User: The target is a Bacillus transglycosylase: MATEHQTCVCDHCGTKFHIKGCSKVRKYDNGGRRHYIKCPRCQTEYRSYYTNEKIRRMQQKVKKLTVLRLKAQAQKGIDVYKQKYTQARKELETAMLQLREEMETPRP

The starting design is a 75-residue minibinder: GDMELRLAINPSELGSASRRVRIFVWEQAAVGDRALYEVNLVRSSGRLLAGEFVEVPEREIRDTAIRLAREWLRQ

Co-folded model of the target and the binder:
């Protein structure tokens, strides 16, 4: 079913809305992107995470390792990619938290 | 790209309406009926409070995300 009780209540105005169509990306000239949800009534933005080109490459690496892990688990019952996946995931998490801090630091 | 936002879960589903948090669930990859999801607990201000990757069938991700968020909020 295409619709899955994916609703959210805006903390600012109280409107209940479906997240489909409210997930937005703002692109910056430096290659950065802000991923967020925007309330359709009051336009309040709820930031989720930021990416840049480095992080998007790291996301692709994690995605490839995830596919390999899932296939190996299904075929052999063995998670031969666990260590590589875990390291790539930790690196991605660290980079995303660092970028978020940089993007949310007030300008002097 | 590339991660797909699958769920945004409101505080009322966590058994506490006063926390002003949300759960975002992003699908990273899928093979068959199994997928890797990233579950994030985010304050309404946008601050990331916690996050974890889980490998579960799609039918289990909602309950899994709620359980993780409840555990995080108890700490």
């Amino acid at each position: 079913m295409a619709t899955e009780h994916q609703t959210c209540v805006c903390d600012h105005c109280g409107t209940k809305f479906h997240i489909k169509g409210c997930s937005k990306v703002r692109k910056y000239d430096n290659g950065g992107r802000r991923h967020y949800i925007k309330c359709p009534r009051c336009q309040t933005e709820y930031r989720s995470y930021y990416t840049n080109e480095k992080i998007r490459r790291m996301q692709q690496k994690v995605k490839k390792l995830t596919v390999l892990r899932l296939k190996a688990q299904a075929q052999k019952g063995i998670d031969v990619y666990k260590q590589k996946y875990t390291q790539a995931r930790k690196e991605l998490e660290t980079a995303m938290l660092q970028l978020r801090e940089e993007m949310e630091t007030p300008r002097p | 790209g590339d991660m797909e936002l699958r769920l945004a879960i409101n505080p009322s589903e966590l058994g506490s309406a006063s926390r002003r948090v949300r759960i975002f669930v992003w699908e990273q990859a899928a093979v068959g009926d199994r997928a890797l999801y990233e579950v994030n607990l985010v304050r309404s201000s946008g601050r990331l409070l916690a996050g974890e990757f889980v490998e579960v069938p799609e039918r289990e991700i909602r309950d899994t995300a709620i359980r993780l968020a409840r555990e995080w909020l108890r700490q």

What is the site like?

Reply: It spans target strands bearing Cys8, Ile37 and Tyr46 through Tyr49, loop residues Asp11 and Ile19, and helices bearing Gln59, Arg89 and Met96. The starting binder, our first template, has no reliable placement there. Every structure and effect discussed here is a prediction, with no measurement behind it.

User: What does mutating binder valine 42 to tyrosine do?

Reply: It scores level with the template and is not kept. With either side chain on the third strand, the binder's placement is uncertain.

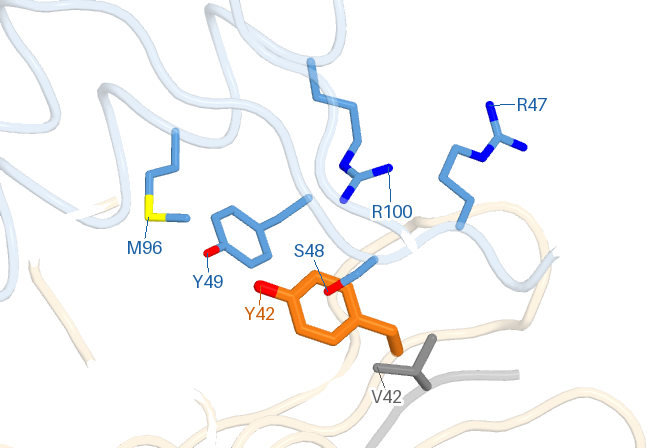
Valine 42 to tyrosine near target Arg47 and Tyr49, with the old side chain gray, the new orange and target residues blue. Dashes in these pictures mark polar contacts in a single prediction; the text follows the consensus of the predictions, so the two can differ.

User: And leucine 5 to tyrosine?

Reply: This first-strand mutation is predicted to be harmful. Neither version docks convincingly, so contacts cannot explain why.

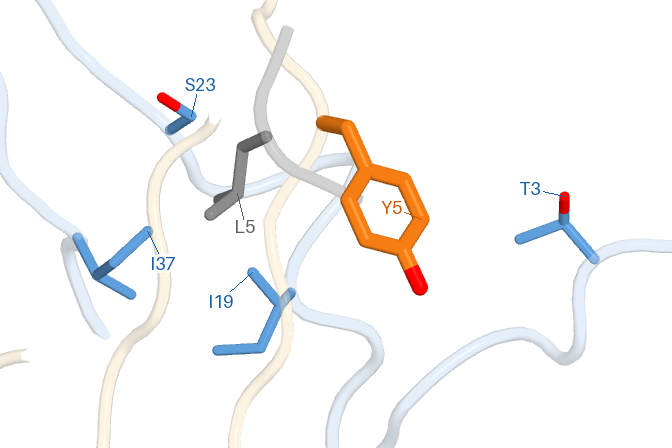
Leucine 5 to tyrosine, near target Ile19, Ser23 and Ile37.

User: What about leucine 5 to proline with glutamine 28 to histidine?

Reply: The modelled interface improves, and this becomes the template. A defined pose emerges, with binder Pro5 against target Ile19 and binder His28, on the second strand, against target Met96. Both rings may cover nonpolar surface, but neither mutation can be credited alone.

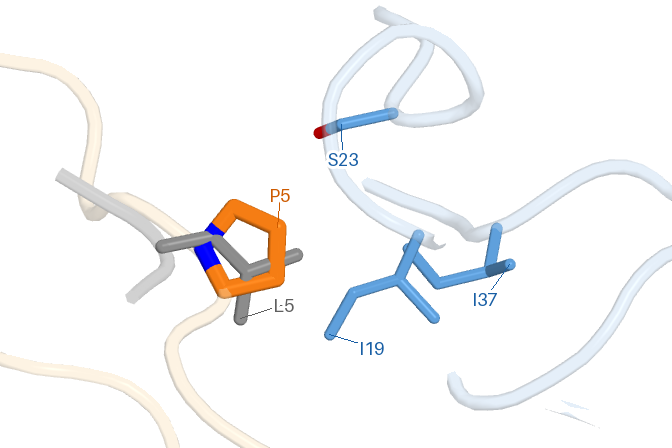
Leucine 5 to proline, near target Ile19, Ser23 and Ile37.

User: How does valine 42 to tyrosine fare on this template?

Reply: It scores below the template. Binder Val42 only grazes target Arg47, yet with tyrosine the pose becomes uncertain, perhaps because the ring lacks room.

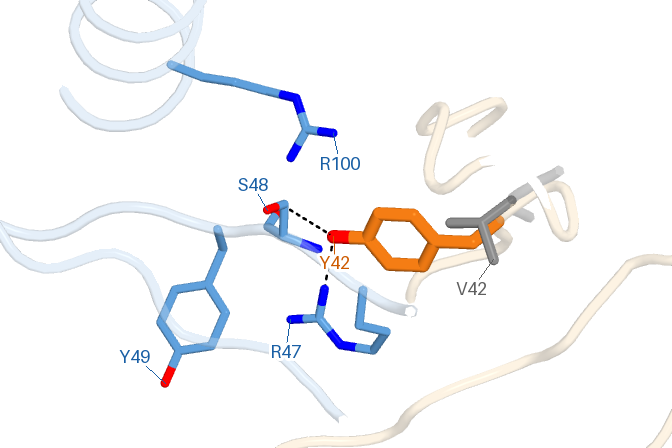
Valine 42 to tyrosine, near target Arg47, Ser48 and Arg100.

User: And methionine 3 to phenylalanine with histidine 28 to aspartate?

Reply: The pair is predicted to be very damaging. In the template, binder loop residue Met3 rests on target Tyr49 and hydrogen-bonds to it through its backbone, while binder His28 meets target Met96. The mutant has no dependable pose. A charge beside that methionine could be costly, but this round cannot separate the mutations.

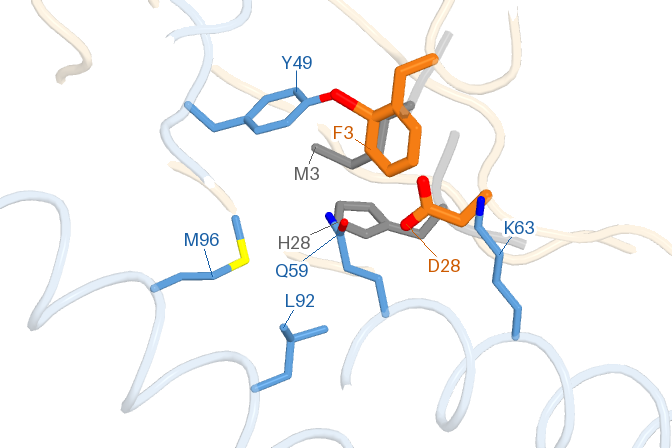
Methionine 3 to phenylalanine and histidine 28 to aspartate, near target Tyr49 and Met96.

User: What happens with arginine 22 to histidine?

Reply: The modelled interface improves greatly, giving a new template. On the second strand, binder Arg22 forms a salt bridge with target Asp11. Histidine instead lies against target Asp11 and Tyr46, retaining the Cys8 contact and the hydrogen bond to Val9's backbone. Binder Phe24 also reaches target Ile19, and binder Val42 target Tyr46, so the compact ring may let the sheet settle closer.

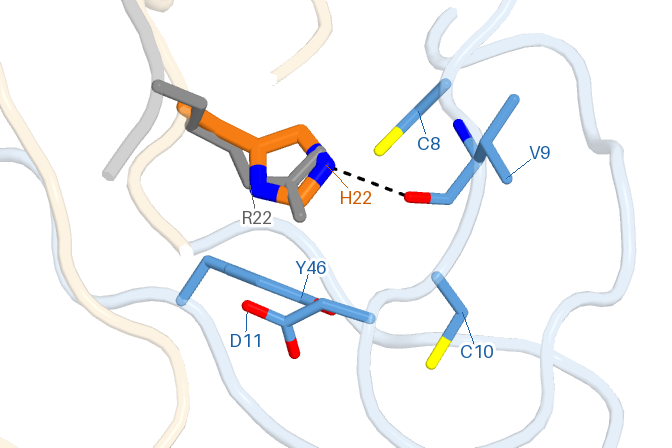
Arginine 22 to histidine, near target Val9, Asp11 and Tyr46.

User: Glutamate 52 to arginine?

Reply: It is predicted to be harmless, and the template stays. Neither side chain at this fourth-strand position steadily touches the target, which may explain why reversing the charge matters little, despite contact shifts elsewhere.

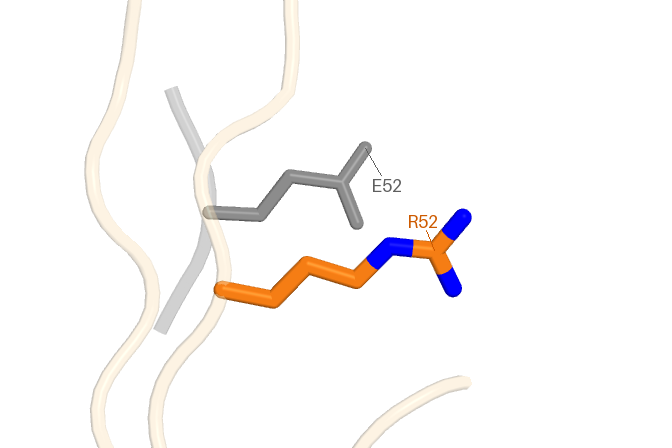
Glutamate 52 to arginine, with no target residue close enough to draw.

User: How about phenylalanine 53 to lysine?

Reply: It scores far below the template. Binder Phe53, also on the fourth strand, nestles against target Leu92, Glu93 and Met96, whereas lysine leaves no reliable pose. A flexible, charged chain probably cannot replace the ring on this largely nonpolar helical patch.

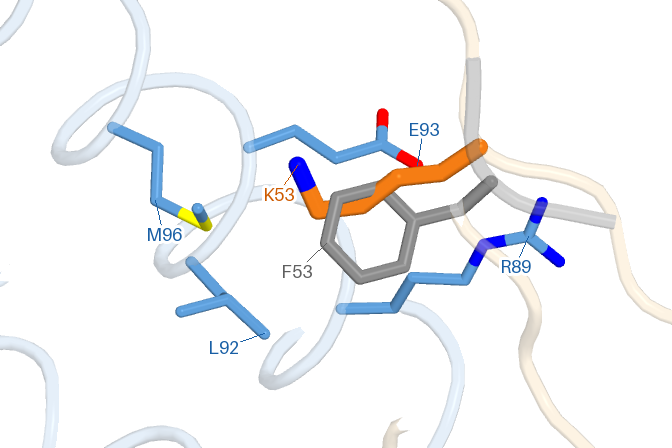
Phenylalanine 53 to lysine, near target Leu92, Glu93 and Met96.

User: And glutamate 38 to tryptophan?

Reply: This is predicted to be highly advantageous and joins the template. Binder Glu38, on the third strand, only brushes target Tyr49 and Met96. Tryptophan presses against both and hydrogen-bonds to the backbone of target Ser48. Its indole seems well suited, offering a broad nonpolar face and an NH donor.

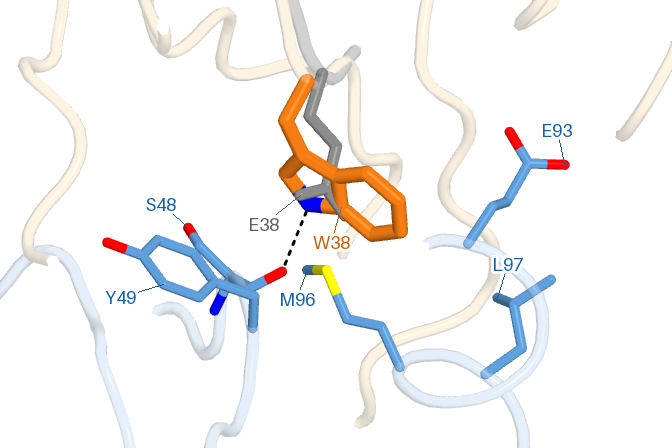
Glutamate 38 to tryptophan, near target Ser48, Tyr49 and Met96.

User: What about reverting proline 5 to leucine and histidine 22 to arginine?

Reply: Together they score about level with the template, which stands. Binder Leu5 adds target Ile37 to proline's contacts with Ile19 and Ser23. Binder Arg22 regains the salt bridge to target Asp11 but gives up Tyr46. Histidine's earlier advantage may depend on its surroundings, or the reversions may offset each other.

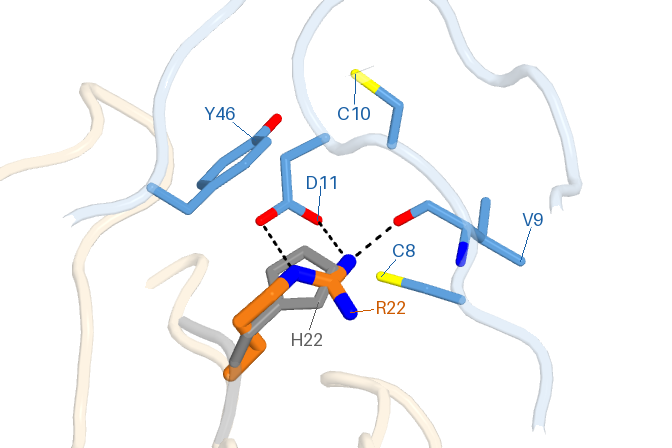
Histidine 22 to arginine, near target Cys8, Asp11 and Tyr46.

User: Serine 44 to threonine?

Reply: It is predicted to be tolerated, but is not adopted. Either loop residue hydrogen-bonds to target Asp11 and touches Tyr46. The shared hydroxyl probably matters more than threonine's added contact with that aspartate.

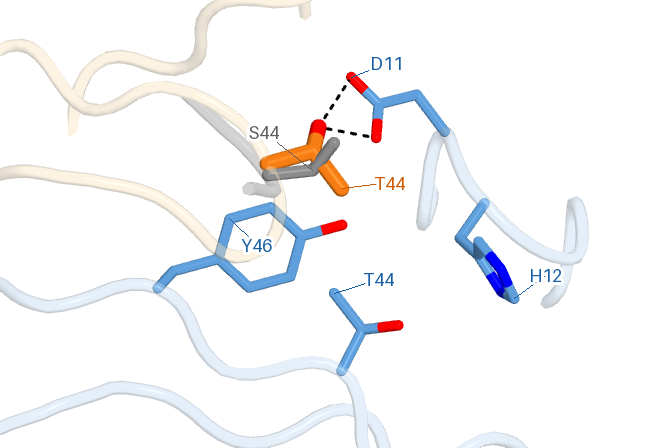
Serine 44 to threonine, near target Asp11 and Tyr46.

User: What does glutamate 55 to glutamine do?

Reply: The modelled interface holds steady, and so does the template. This fourth-strand residue loses its salt bridge to target Arg69 but still hydrogen-bonds to target Tyr85, suggesting the charge is dispensable.

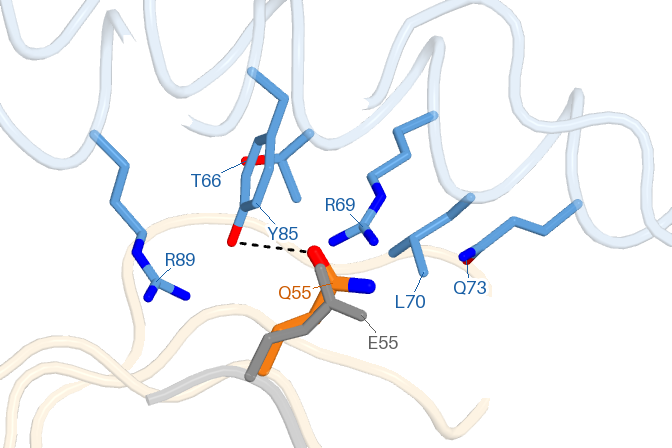
Glutamate 55 to glutamine, near target Arg69 and Tyr85.

User: And proline 5 to leucine with tryptophan 38 to aspartate?

Reply: The modelled interface deteriorates. Binder Leu5 again reaches target Ile37, but binder Asp38 loses tryptophan's contacts with target Ser48 and Tyr49 and scarcely meets Met96. Losing the indole is the likelier cause, given its earlier benefit, though this round does not isolate it.

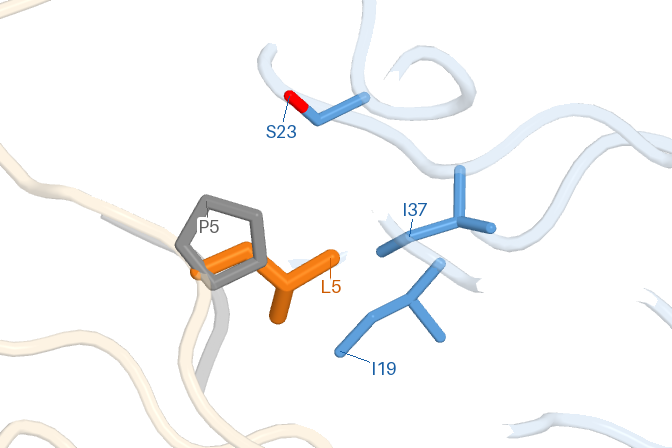
Proline 5 to leucine, near target Ile19, Ser23 and Ile37.

User: Arginine 20 to lysine?

Reply: It is predicted to be harmless and is not carried forward. Both positive side chains merely skim target Asp11 from a binder loop.

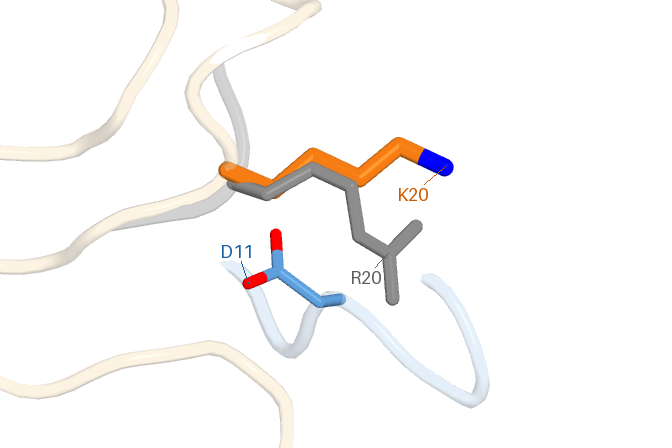
Arginine 20 to lysine, near target Asp11.

User: What about methionine 3 to phenylalanine alone?

Reply: It scores about the same, so the template stands. The ring keeps contact with target Tyr49 and adds Gln59 and Met96, but backbone hydrogen bonds disappear, including the one to Tyr49, perhaps cancelling the gain. This casts suspicion on binder Asp28 in the earlier pair, although the template has since changed.

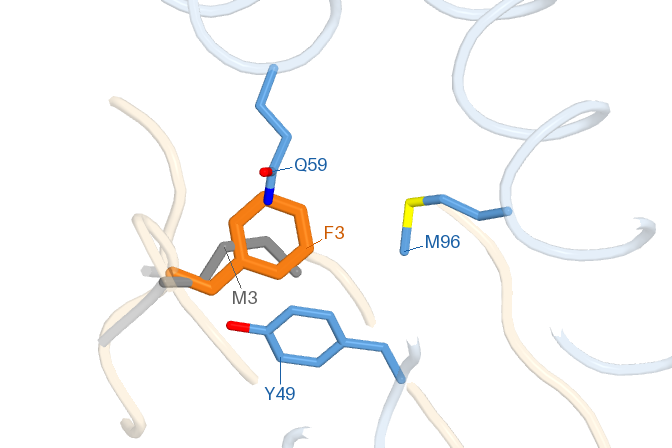
Methionine 3 to phenylalanine, near target Tyr49, Gln59 and Met96.

User: And aspartate 2 to glutamate with tryptophan 26 to tyrosine?

Reply: The pair is predicted to be tolerated, without displacing the template. In the opening loop, binder Glu2 rests on target Val25, which aspartate hardly reaches. On the second strand, binder Tyr26 keeps the hydrogen bond to target Ser48 and contact with Tyr49, but loses Ser23 and Ile37. A smaller aromatic donor may suffice, or the glutamate may compensate.

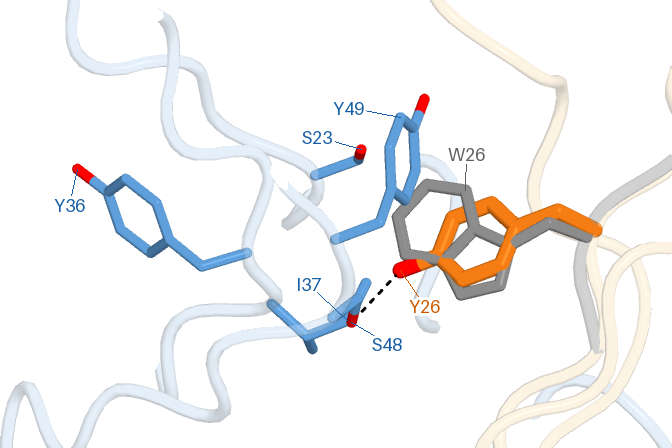
Tryptophan 26 to tyrosine, near target Ile37, Ser48 and Tyr49.

User: How does phenylalanine 24 to methionine fare?

Reply: It is predicted to be harmful. From the second strand, binder Phe24 spans target Cys8, Ile19, Ile37 and Tyr46, while methionine retains only Ile37 and Tyr46. Both side chains are hydrophobic, so the ring's breadth probably matters.

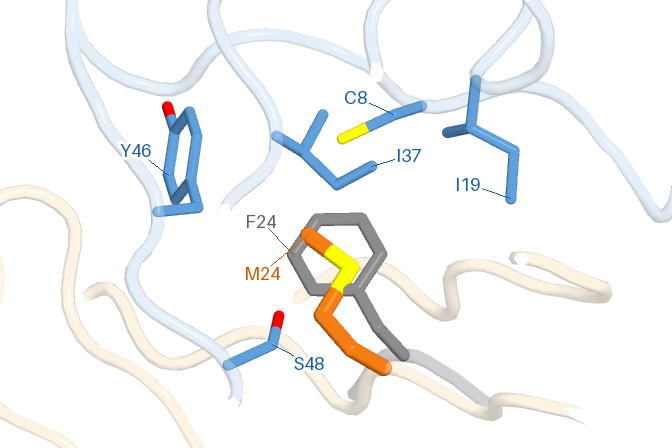
Phenylalanine 24 to methionine, near target Cys8, Ile19, Ile37 and Tyr46.

User: What about the binder's arginine 47 to lysine?

Reply: The modelled interface fares much the same, and the template stays. This loop arginine only brushes target Glu104, and lysine makes similarly faint contact with Glu104 and the target's own Arg47.

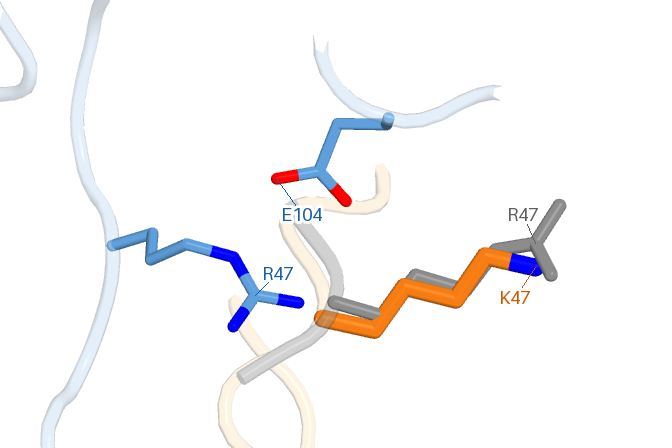
Binder arginine 47 to lysine, near target Arg47 and Glu104.

User: And the binder's arginine 47 to asparagine?

Reply: That scores level too and is not kept. Asparagine still grazes target Glu104, and neighbouring binder residues lose contacts with target Arg47 and Arg100 at no evident cost. Positive charge seems unnecessary here.

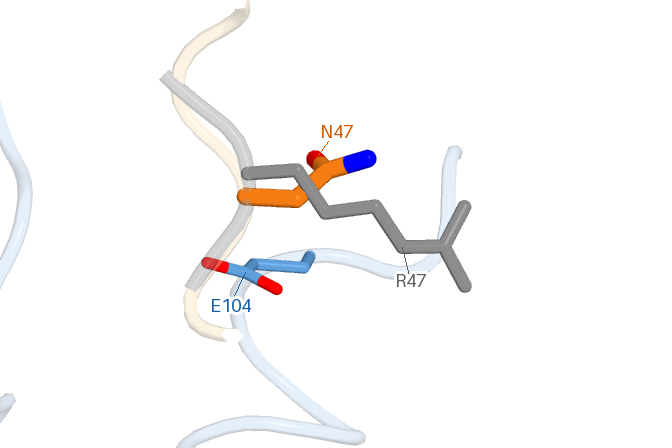
Binder arginine 47 to asparagine, near target Glu104.

User: Which design is best overall?

Reply: The template from round nine, which scores far above the start and has a confidently predicted interface. It carries leucine 5 to proline, arginine 22 to histidine, glutamine 28 to histidine and glutamate 38 to tryptophan.

Its sequence is: GDMEPRLAINPSELGSASRRVHIFVWEHAAVGDRALYWVNLVRSSGRLLAGEFVEVPEREIRDTAIRLAREWLRQ

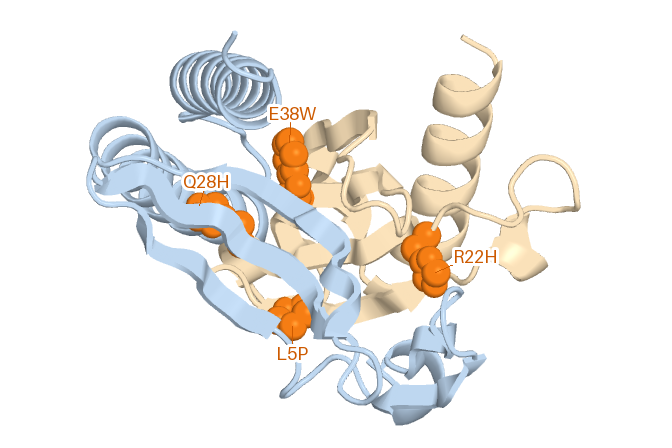
The final complex, with the target pale blue, the binder pale orange and side chains that differ from the start as orange spheres.

User: What does this target want from a binder?

Reply: The predictions favor a sheet presenting aromatic rings: binder Phe24 against target Ile19, Ile37 and Tyr46, binder Trp38 against target Tyr49 and Met96 with a hydrogen bond to Ser48's backbone, and binder Phe53 against target Leu92 and Met96. Binder position 26 appears to suit an aromatic hydrogen-bond donor, and 44 a small hydroxyl near target Asp11. Binder Pro5 and His28 help as a pair, and His22 helps when introduced, though Leu5 with Arg22 later serves about as well.

Swapping charged side chains at binder positions 20, 47, 52 and 55 makes little predicted difference. The predictions disfavor charge at 38 or 53, and possibly 28, as well as methionine in place of the ring at 24, tyrosine at 5 in the starting design, and tyrosine at 42 once a pose has formed.